A two-helix minibinder against a Deinococcus GAF domain-containing protein

The starting design is a 67-residue minibinder that lays two helices across a largely helical face of its target, a GAF domain-containing protein from Deinococcus.

Target sequence: MTHNPALARERRVALVRDLGILDTPPEQSFDLVAQGLARVYQVPVAMVTFLDQDRQFIKAVAGTDARHRPLTETFCQHTLSSDSVLVIPDLIEDDRGQHHPLVTGPPHVRFYAGAPILVDGVHVGTLCIFDLMPRTLSPQQVDGLAQLARMVAITVQARRYGPAILLEAPRSTAKQNPDR

Starting binder: GKKQREKNKKEAKRQWNEKMAIMKKKKKKTEEQMEKAKDPKEILRIAKKFEKDLIKLAKALIPIGEL

Backbone model:
Amino acid sequence: MTHNPALARERRVALVRDLGILDTPPEQSFDLVAQGLARVYQVPVAMVTFLDQDRQFIKAVAGTDARHRPLTETFCQHTLSSDSVLVIPDLIEDDRGQHHPLVTGPPHVRFYAGAPILVDGVHVGTLCIFDLMPRTLSPQQVDGLAQLARMVAITVQARRYGPAILLEAPRSTAKQNPDR
Amino acid sequence: GKKQREKNKKEAKRQWNEKMAIMKKKKKKTEEQMEKAKDPKEILRIAKKFEKDLIKLAKALIPIGEL
């Protein structure tokens, strides 16, 4: 199997758009995950995010009011290269962060960790945490972030079936249903 | 003081591990059920049931983080 970045990006974007999560109102399940994560990891900011073509959609956040960010201005873009949790203990010492406006300027972010939200093996988003101080995560904390991202993925992956259920009963869109 | 803060951190870690262990089992069972399900309505129902459990976990994490 070839790893073509452009093809992988197309597949990710198509899937994340098919999930019906982008630009939707806040939902309790995601908000509580962000809030709980921020409290248990004792960090000022936690997010549940989804990665569209050129932007990050922030589905839930604790600690800030941001709802969108250009993809190139996110640390979450760097989770796309691996299925593992990305931990950057100190952004000023990492090439991915040391020149970033949020590191060199306010709020002077120092720490990032992000766990991929995988649907069908595809990175549709991240569950992530930020701190203004350098940090390390224990193996338990790394695993906890990964497991929470997988739990979020269960609820996210099922959303693609929501429109199908509405259309199925009552099936008003049967107009294009000749060979089912 | 310092000794009490260390006890609180230890208790928070214990409660976190307990809650996560329970939820990891529920996650795995849910994944198996969704894999076996034959239609979108059943998959959604299984996922919505799990979402309620995820909400309960997330609510429990808040007081754990405040220890």

The binder's first helix follows the target from Gln140 to Gln157. The second runs back from target Tyr161, over Met151, to the stretch between Ser29 and Val40. Contacts are mostly nonpolar, with salt bridges from binder Lys24 to target Asp143 and from binder Glu66 to target Arg39. All structures and effects on binding are computed, not measured. Each step mutates the template, meaning the best design so far.

Step 1. The mutations p.Glu51Asp and p.Glu66Arg come together. Binder Glu51 hydrogen-bonds to target Ser29 and touches Thr155, near the like-charged Glu27, while binder Glu66 pairs with target Arg39. The result is a predicted loss. Asp51 keeps the hydrogen bond, but Arg66 turns a salt bridge into a meeting of positive charges, the likelier cause, though neither mutation is isolated.

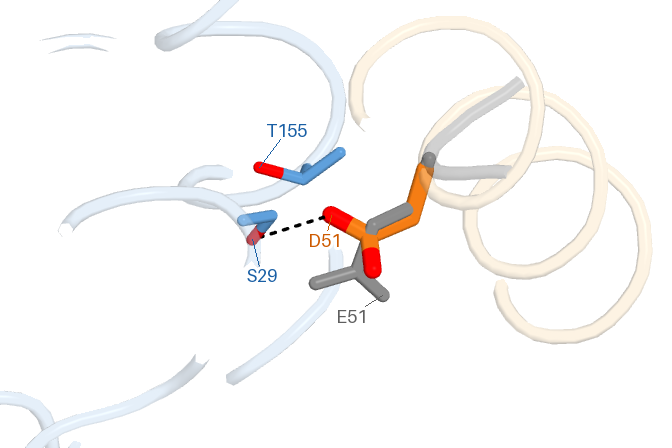
The p.Glu51Asp site with target Ser29 and Thr155, showing the old side chain in gray, the new in orange and target residues in blue. Here and below, any dashes link polar atoms that lie close in one sampled model; the text follows the consensus of the predictions, so the two can differ.

Step 2. Binder Lys59, which rests on target Leu32, undergoes p.Lys59Arg. Predicted binding is essentially unchanged. Arginine makes the same contact, probably because both side chains offer a long aliphatic stem.

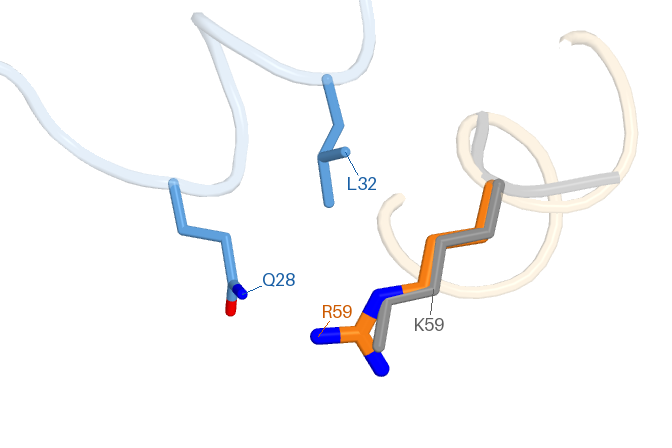
The mutation p.Lys59Arg beside target Gln28 and Leu32.

Step 3. Binder Trp16 covers target Val40, Gly144 and Leu148, and binder Leu61 lies on Gly36 and Val40. Combining p.Trp16Gln with p.Leu61His brings a large predicted loss. No reliable pose emerges. Two more polar side chains may suit this nonpolar patch poorly, but their effects cannot be separated.

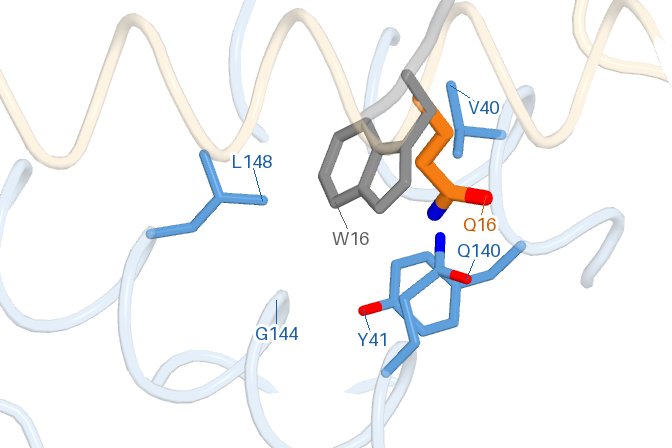
The mutation p.Trp16Gln, overlaid on the template's pose, near target Val40, Gly144 and Leu148.

Step 4. The pair p.Met20Gln and p.Leu61Phe alters the binder's contacts with target Leu148 and with Gly36 and Val40, respectively. A large predicted loss follows, and the binder cannot be placed with confidence. Glutamine may be too polar for Leu148, or the new ring may crowd its neighbours.

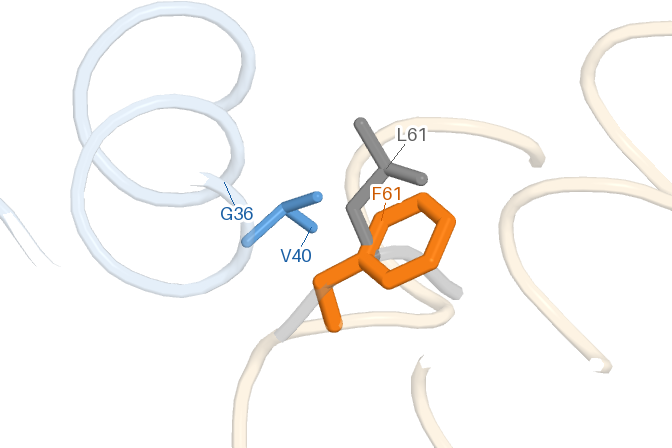
The mutation p.Leu61Phe with target Gly36 and Val40.

Step 5. The single mutation p.Trp16Phe shrinks the binder's ring over target Val40, Gly144 and Leu148. It yields a predicted gain and enters the template. Phe16 keeps Val40 and Gly144 but gives up Leu148, while binder Met20 now reaches Gly144. The smaller ring plausibly lets the helix settle against this glycine.

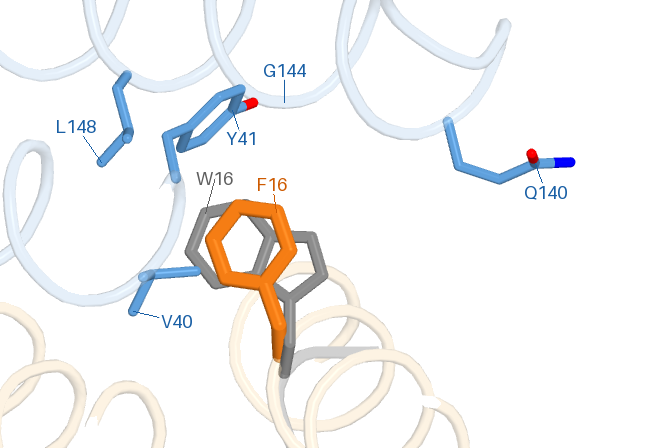
The mutation p.Trp16Phe among target Val40, Tyr41, Gly144 and Leu148.

Step 6. Binder Thr30 sits against target Ile154 before p.Thr30Phe. The predicted loss is large, leaving no dependable pose. There may simply be no room for a ring beside Ile154, which several other binder residues already surround.

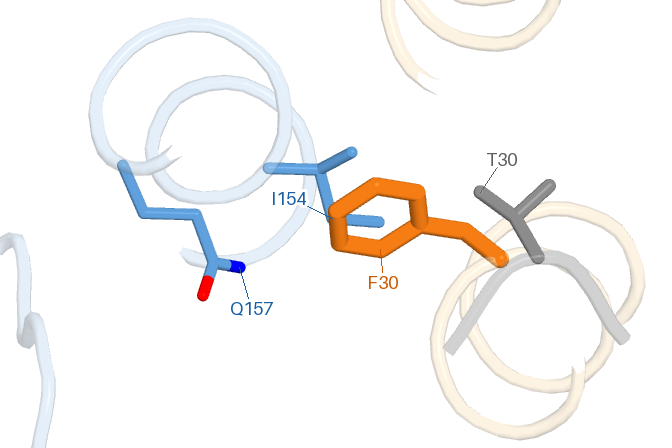
The mutation p.Thr30Phe, overlaid on the template's pose, by target Ile154 and Gln157.

Step 7. With p.Phe50Trp, the binder enlarges a ring that contacts target Met151 and Ile154. The prediction hardly moves, so Phe50 stays. Tryptophan adds hydrogen bonds to Thr155 and the Met151 backbone, but binder Thr30 loses Ile154 and binder Leu54 loses Val152. New bonds and lost packing appear to cancel.

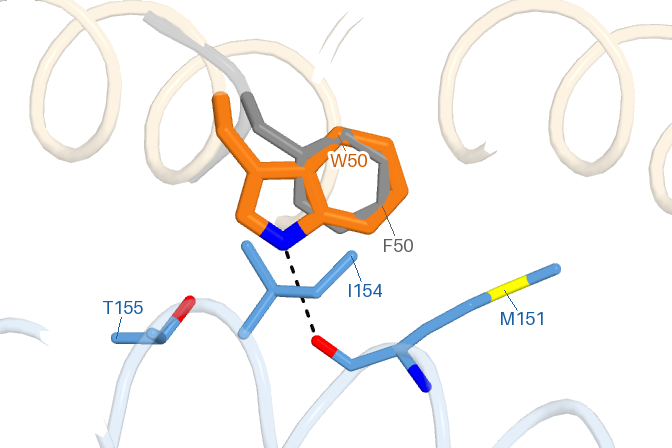
The mutation p.Phe50Trp against target Met151, Ile154 and Thr155.

Step 8. Binder Leu57 only grazes target Leu148 and Met151. Introducing p.Leu57Arg causes a large predicted loss, with no credible placement of the binder. A long, charged side chain probably fits badly at this nonpolar site, or disturbs the binder's own helix packing.

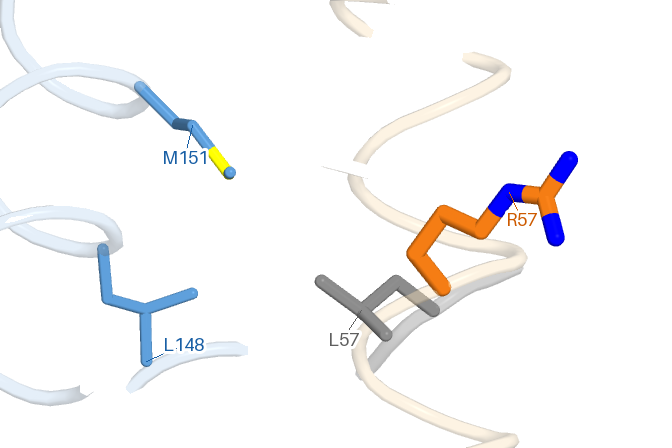
The mutation p.Leu57Arg near target Leu148 and Met151.

Step 9. The mutation p.Leu44Lys replaces a binder residue lying on target Ala158 and Ile165. Neither gain nor loss is predicted. Lysine instead leans on Tyr161 and hydrogen-bonds to its backbone, suggesting that this edge of the site accepts alternative contacts.

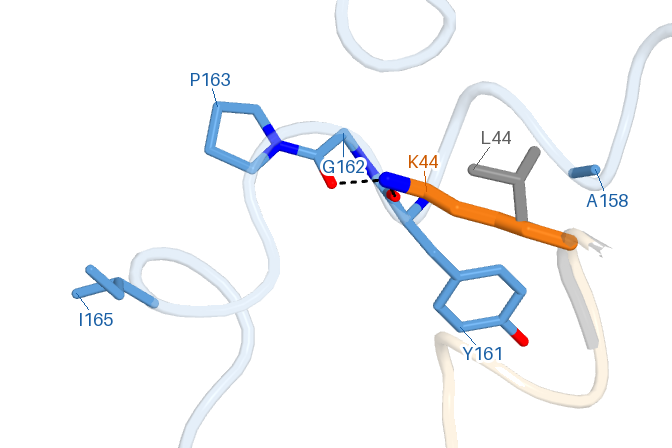
The mutation p.Leu44Lys with target Ala158, Tyr161 and Ile165.

Step 10. Binder Leu61, on target Gly36 and Val40, is changed alone by p.Leu61Lys. This produces a large predicted loss. The pose becomes uncertain, presumably because the patch offers no partner for a buried charge.

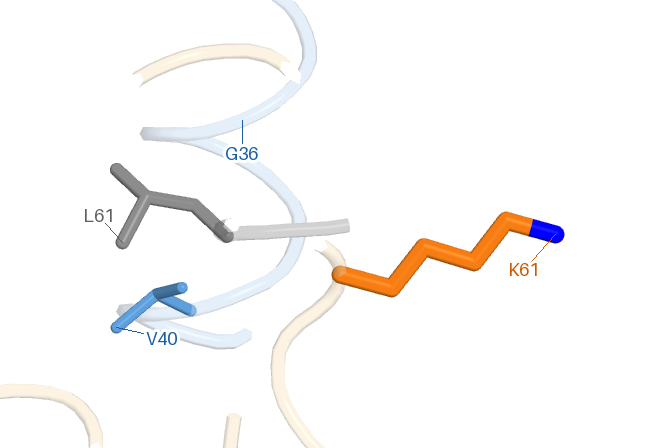
The mutation p.Leu61Lys, overlaid on the template's pose, at target Gly36 and Val40.

Step 11. The mutation p.Ala47Arg lengthens a binder residue in faint contact with target Ile154, Thr155 and Ala158. The outcome is a predicted loss. Arginine reaches Gln157 and Ala158, but binder Thr30 leaves Ile154, so the added bulk may push neighbouring packing apart.

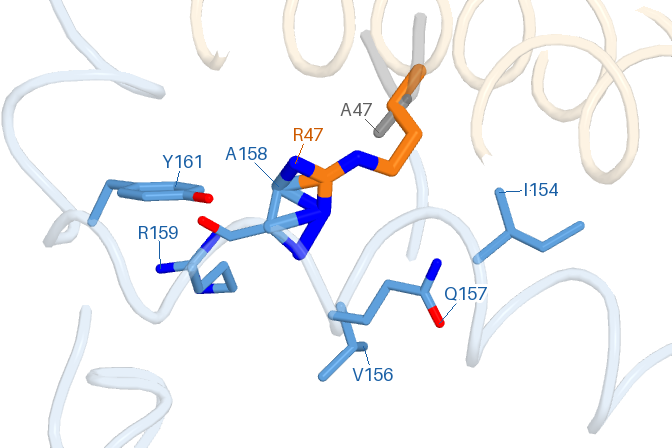
The mutation p.Ala47Arg near target Ile154, Gln157 and Ala158.

Step 12. Binder Pro40 touches target Tyr161 at the start of the second helix. After p.Pro40Asp, predicted binding stays level. Aspartate retains the contact, and both residues generally suit the beginning of a helix.

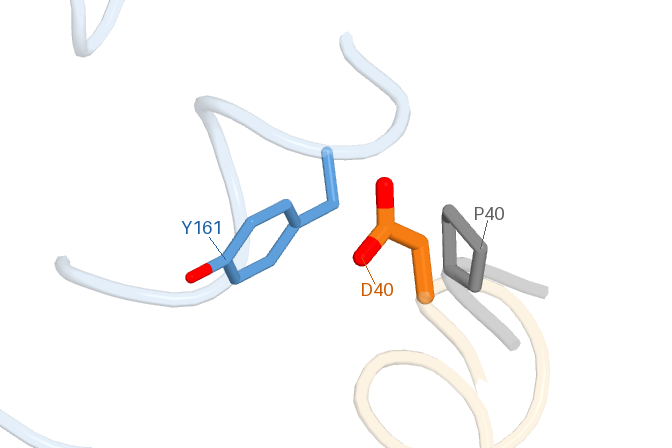
The mutation p.Pro40Asp beside target Tyr161.

Step 13. Here p.Phe16Tyr accompanies p.Gly65Thr. Binder Phe16 covers target Val40 and Gly144, while binder Gly65 brushes Arg39, Val40 and Gln42. Together they give a large predicted loss. Tyr16 keeps only Val40, and Thr65 meets Arg39. The hydroxyl may be unwelcome near Gly144, or threonine may restrict a backbone conformation that glycine allows.

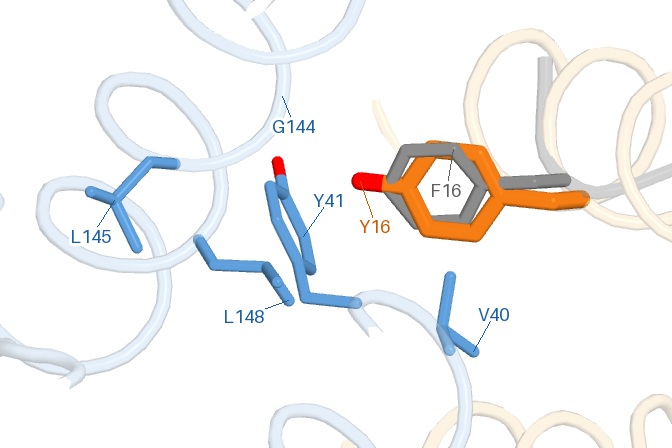
The mutation p.Phe16Tyr among target Val40, Tyr41, Gly144 and Leu148.

Step 14. The mutation p.Ile64Gly removes a binder side chain that lightly touches target Val40. A large loss is predicted. Gly64 has no lasting contact, and although binder Pro63 gains target Arg39, the Glu66–Arg39 salt bridge and the Met20–Gly144 contact disappear. Isoleucine may therefore brace the binder's tail more than it grips the target.

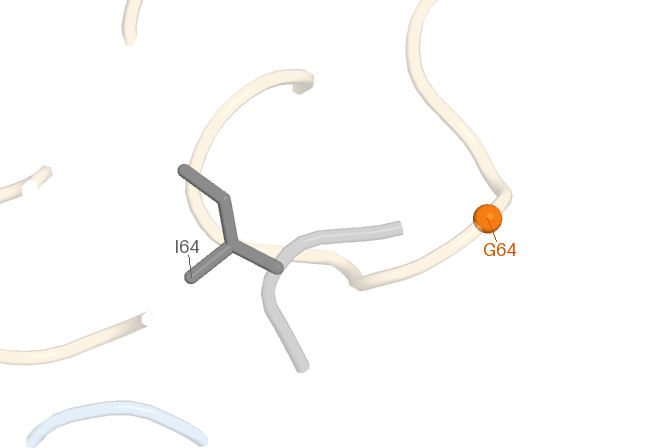
The p.Ile64Gly site, with the old binder overlaid on the new pose and no target residue near enough to draw.

Step 15. The mutations p.Phe16Met and p.Glu66Leu replace the binder's ring on target Val40 and Gly144 and its partner for Arg39. The variant shows a large predicted loss. Met16 holds only Val40, binder Met20 loses Gly144, and Leu66 scarcely reaches Arg39. Reduced packing and the missing salt bridge could each contribute.

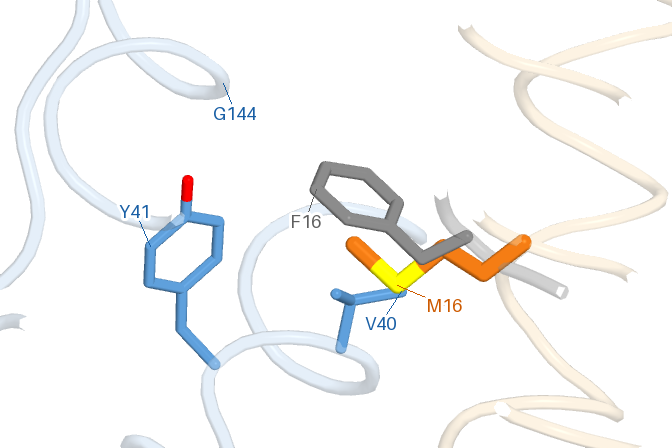
The mutation p.Phe16Met with target Val40, Tyr41 and Gly144.

Step 16. The mutation p.Ala37Thr, in the binder's loop and without steady target contact, joins p.Leu61Phe over target Gly36 and Val40. The pair delivers a predicted gain and is carried forward. Thr37 remains off the interface, whereas Phe61 adds target Leu148. Binder Gly65 gains a backbone hydrogen bond to Gln42, and binder Ile62 loses Gln35. The ring is the likelier contributor, though it is not isolated. Its different fate in step 4 could reflect Gln20 or the bulkier Trp16 present there.

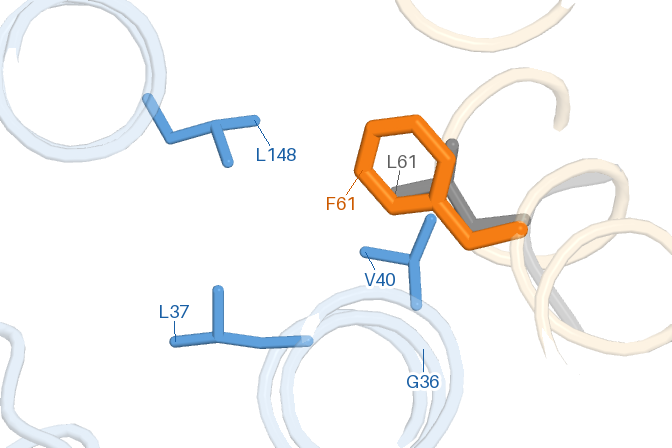
The mutation p.Leu61Phe among target Gly36, Leu37, Val40 and Leu148.

The best design carries p.Trp16Phe, p.Ala37Thr and p.Leu61Phe. It shows a predicted gain over the start and a confidently modelled interface.

Final binder: GKKQREKNKKEAKRQFNEKMAIMKKKKKKTEEQMEKTKDPKEILRIAKKFEKDLIKLAKAFIPIGEL

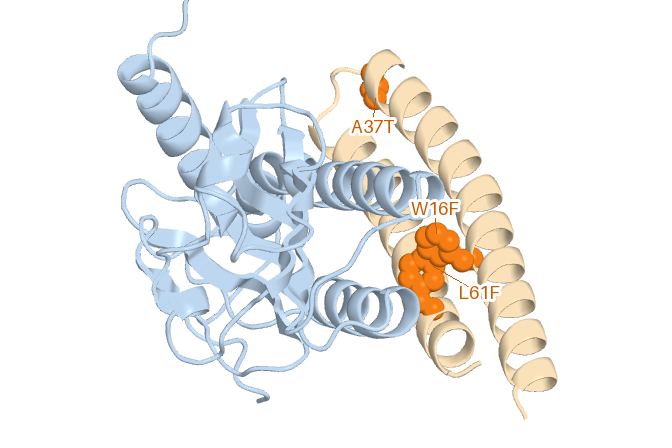
The final complex, with the target in pale blue, the binder in pale orange and side chains differing from the start as orange spheres.

The predictions favor nonpolar cover for the target patch formed by Gly36, Val40, Tyr41, Gly144 and Leu148, supplied by binder Phe16, Met20 and Phe61. Binder Phe50 and Leu54 continue this surface over target Met151, while small side chains at binder positions 30 and 47 suit the space near target Ile154. At the tail, the favored design keeps Ile64, Gly65 and an acidic residue facing target Arg39, although the last two were only changed alongside other mutations. Binder positions 40, 44 and 59 tolerate the charged replacements tried. The predictions argue against positive charge at binder positions 57 and 61, bulk at 30 and 47, and removing the side chain at 64.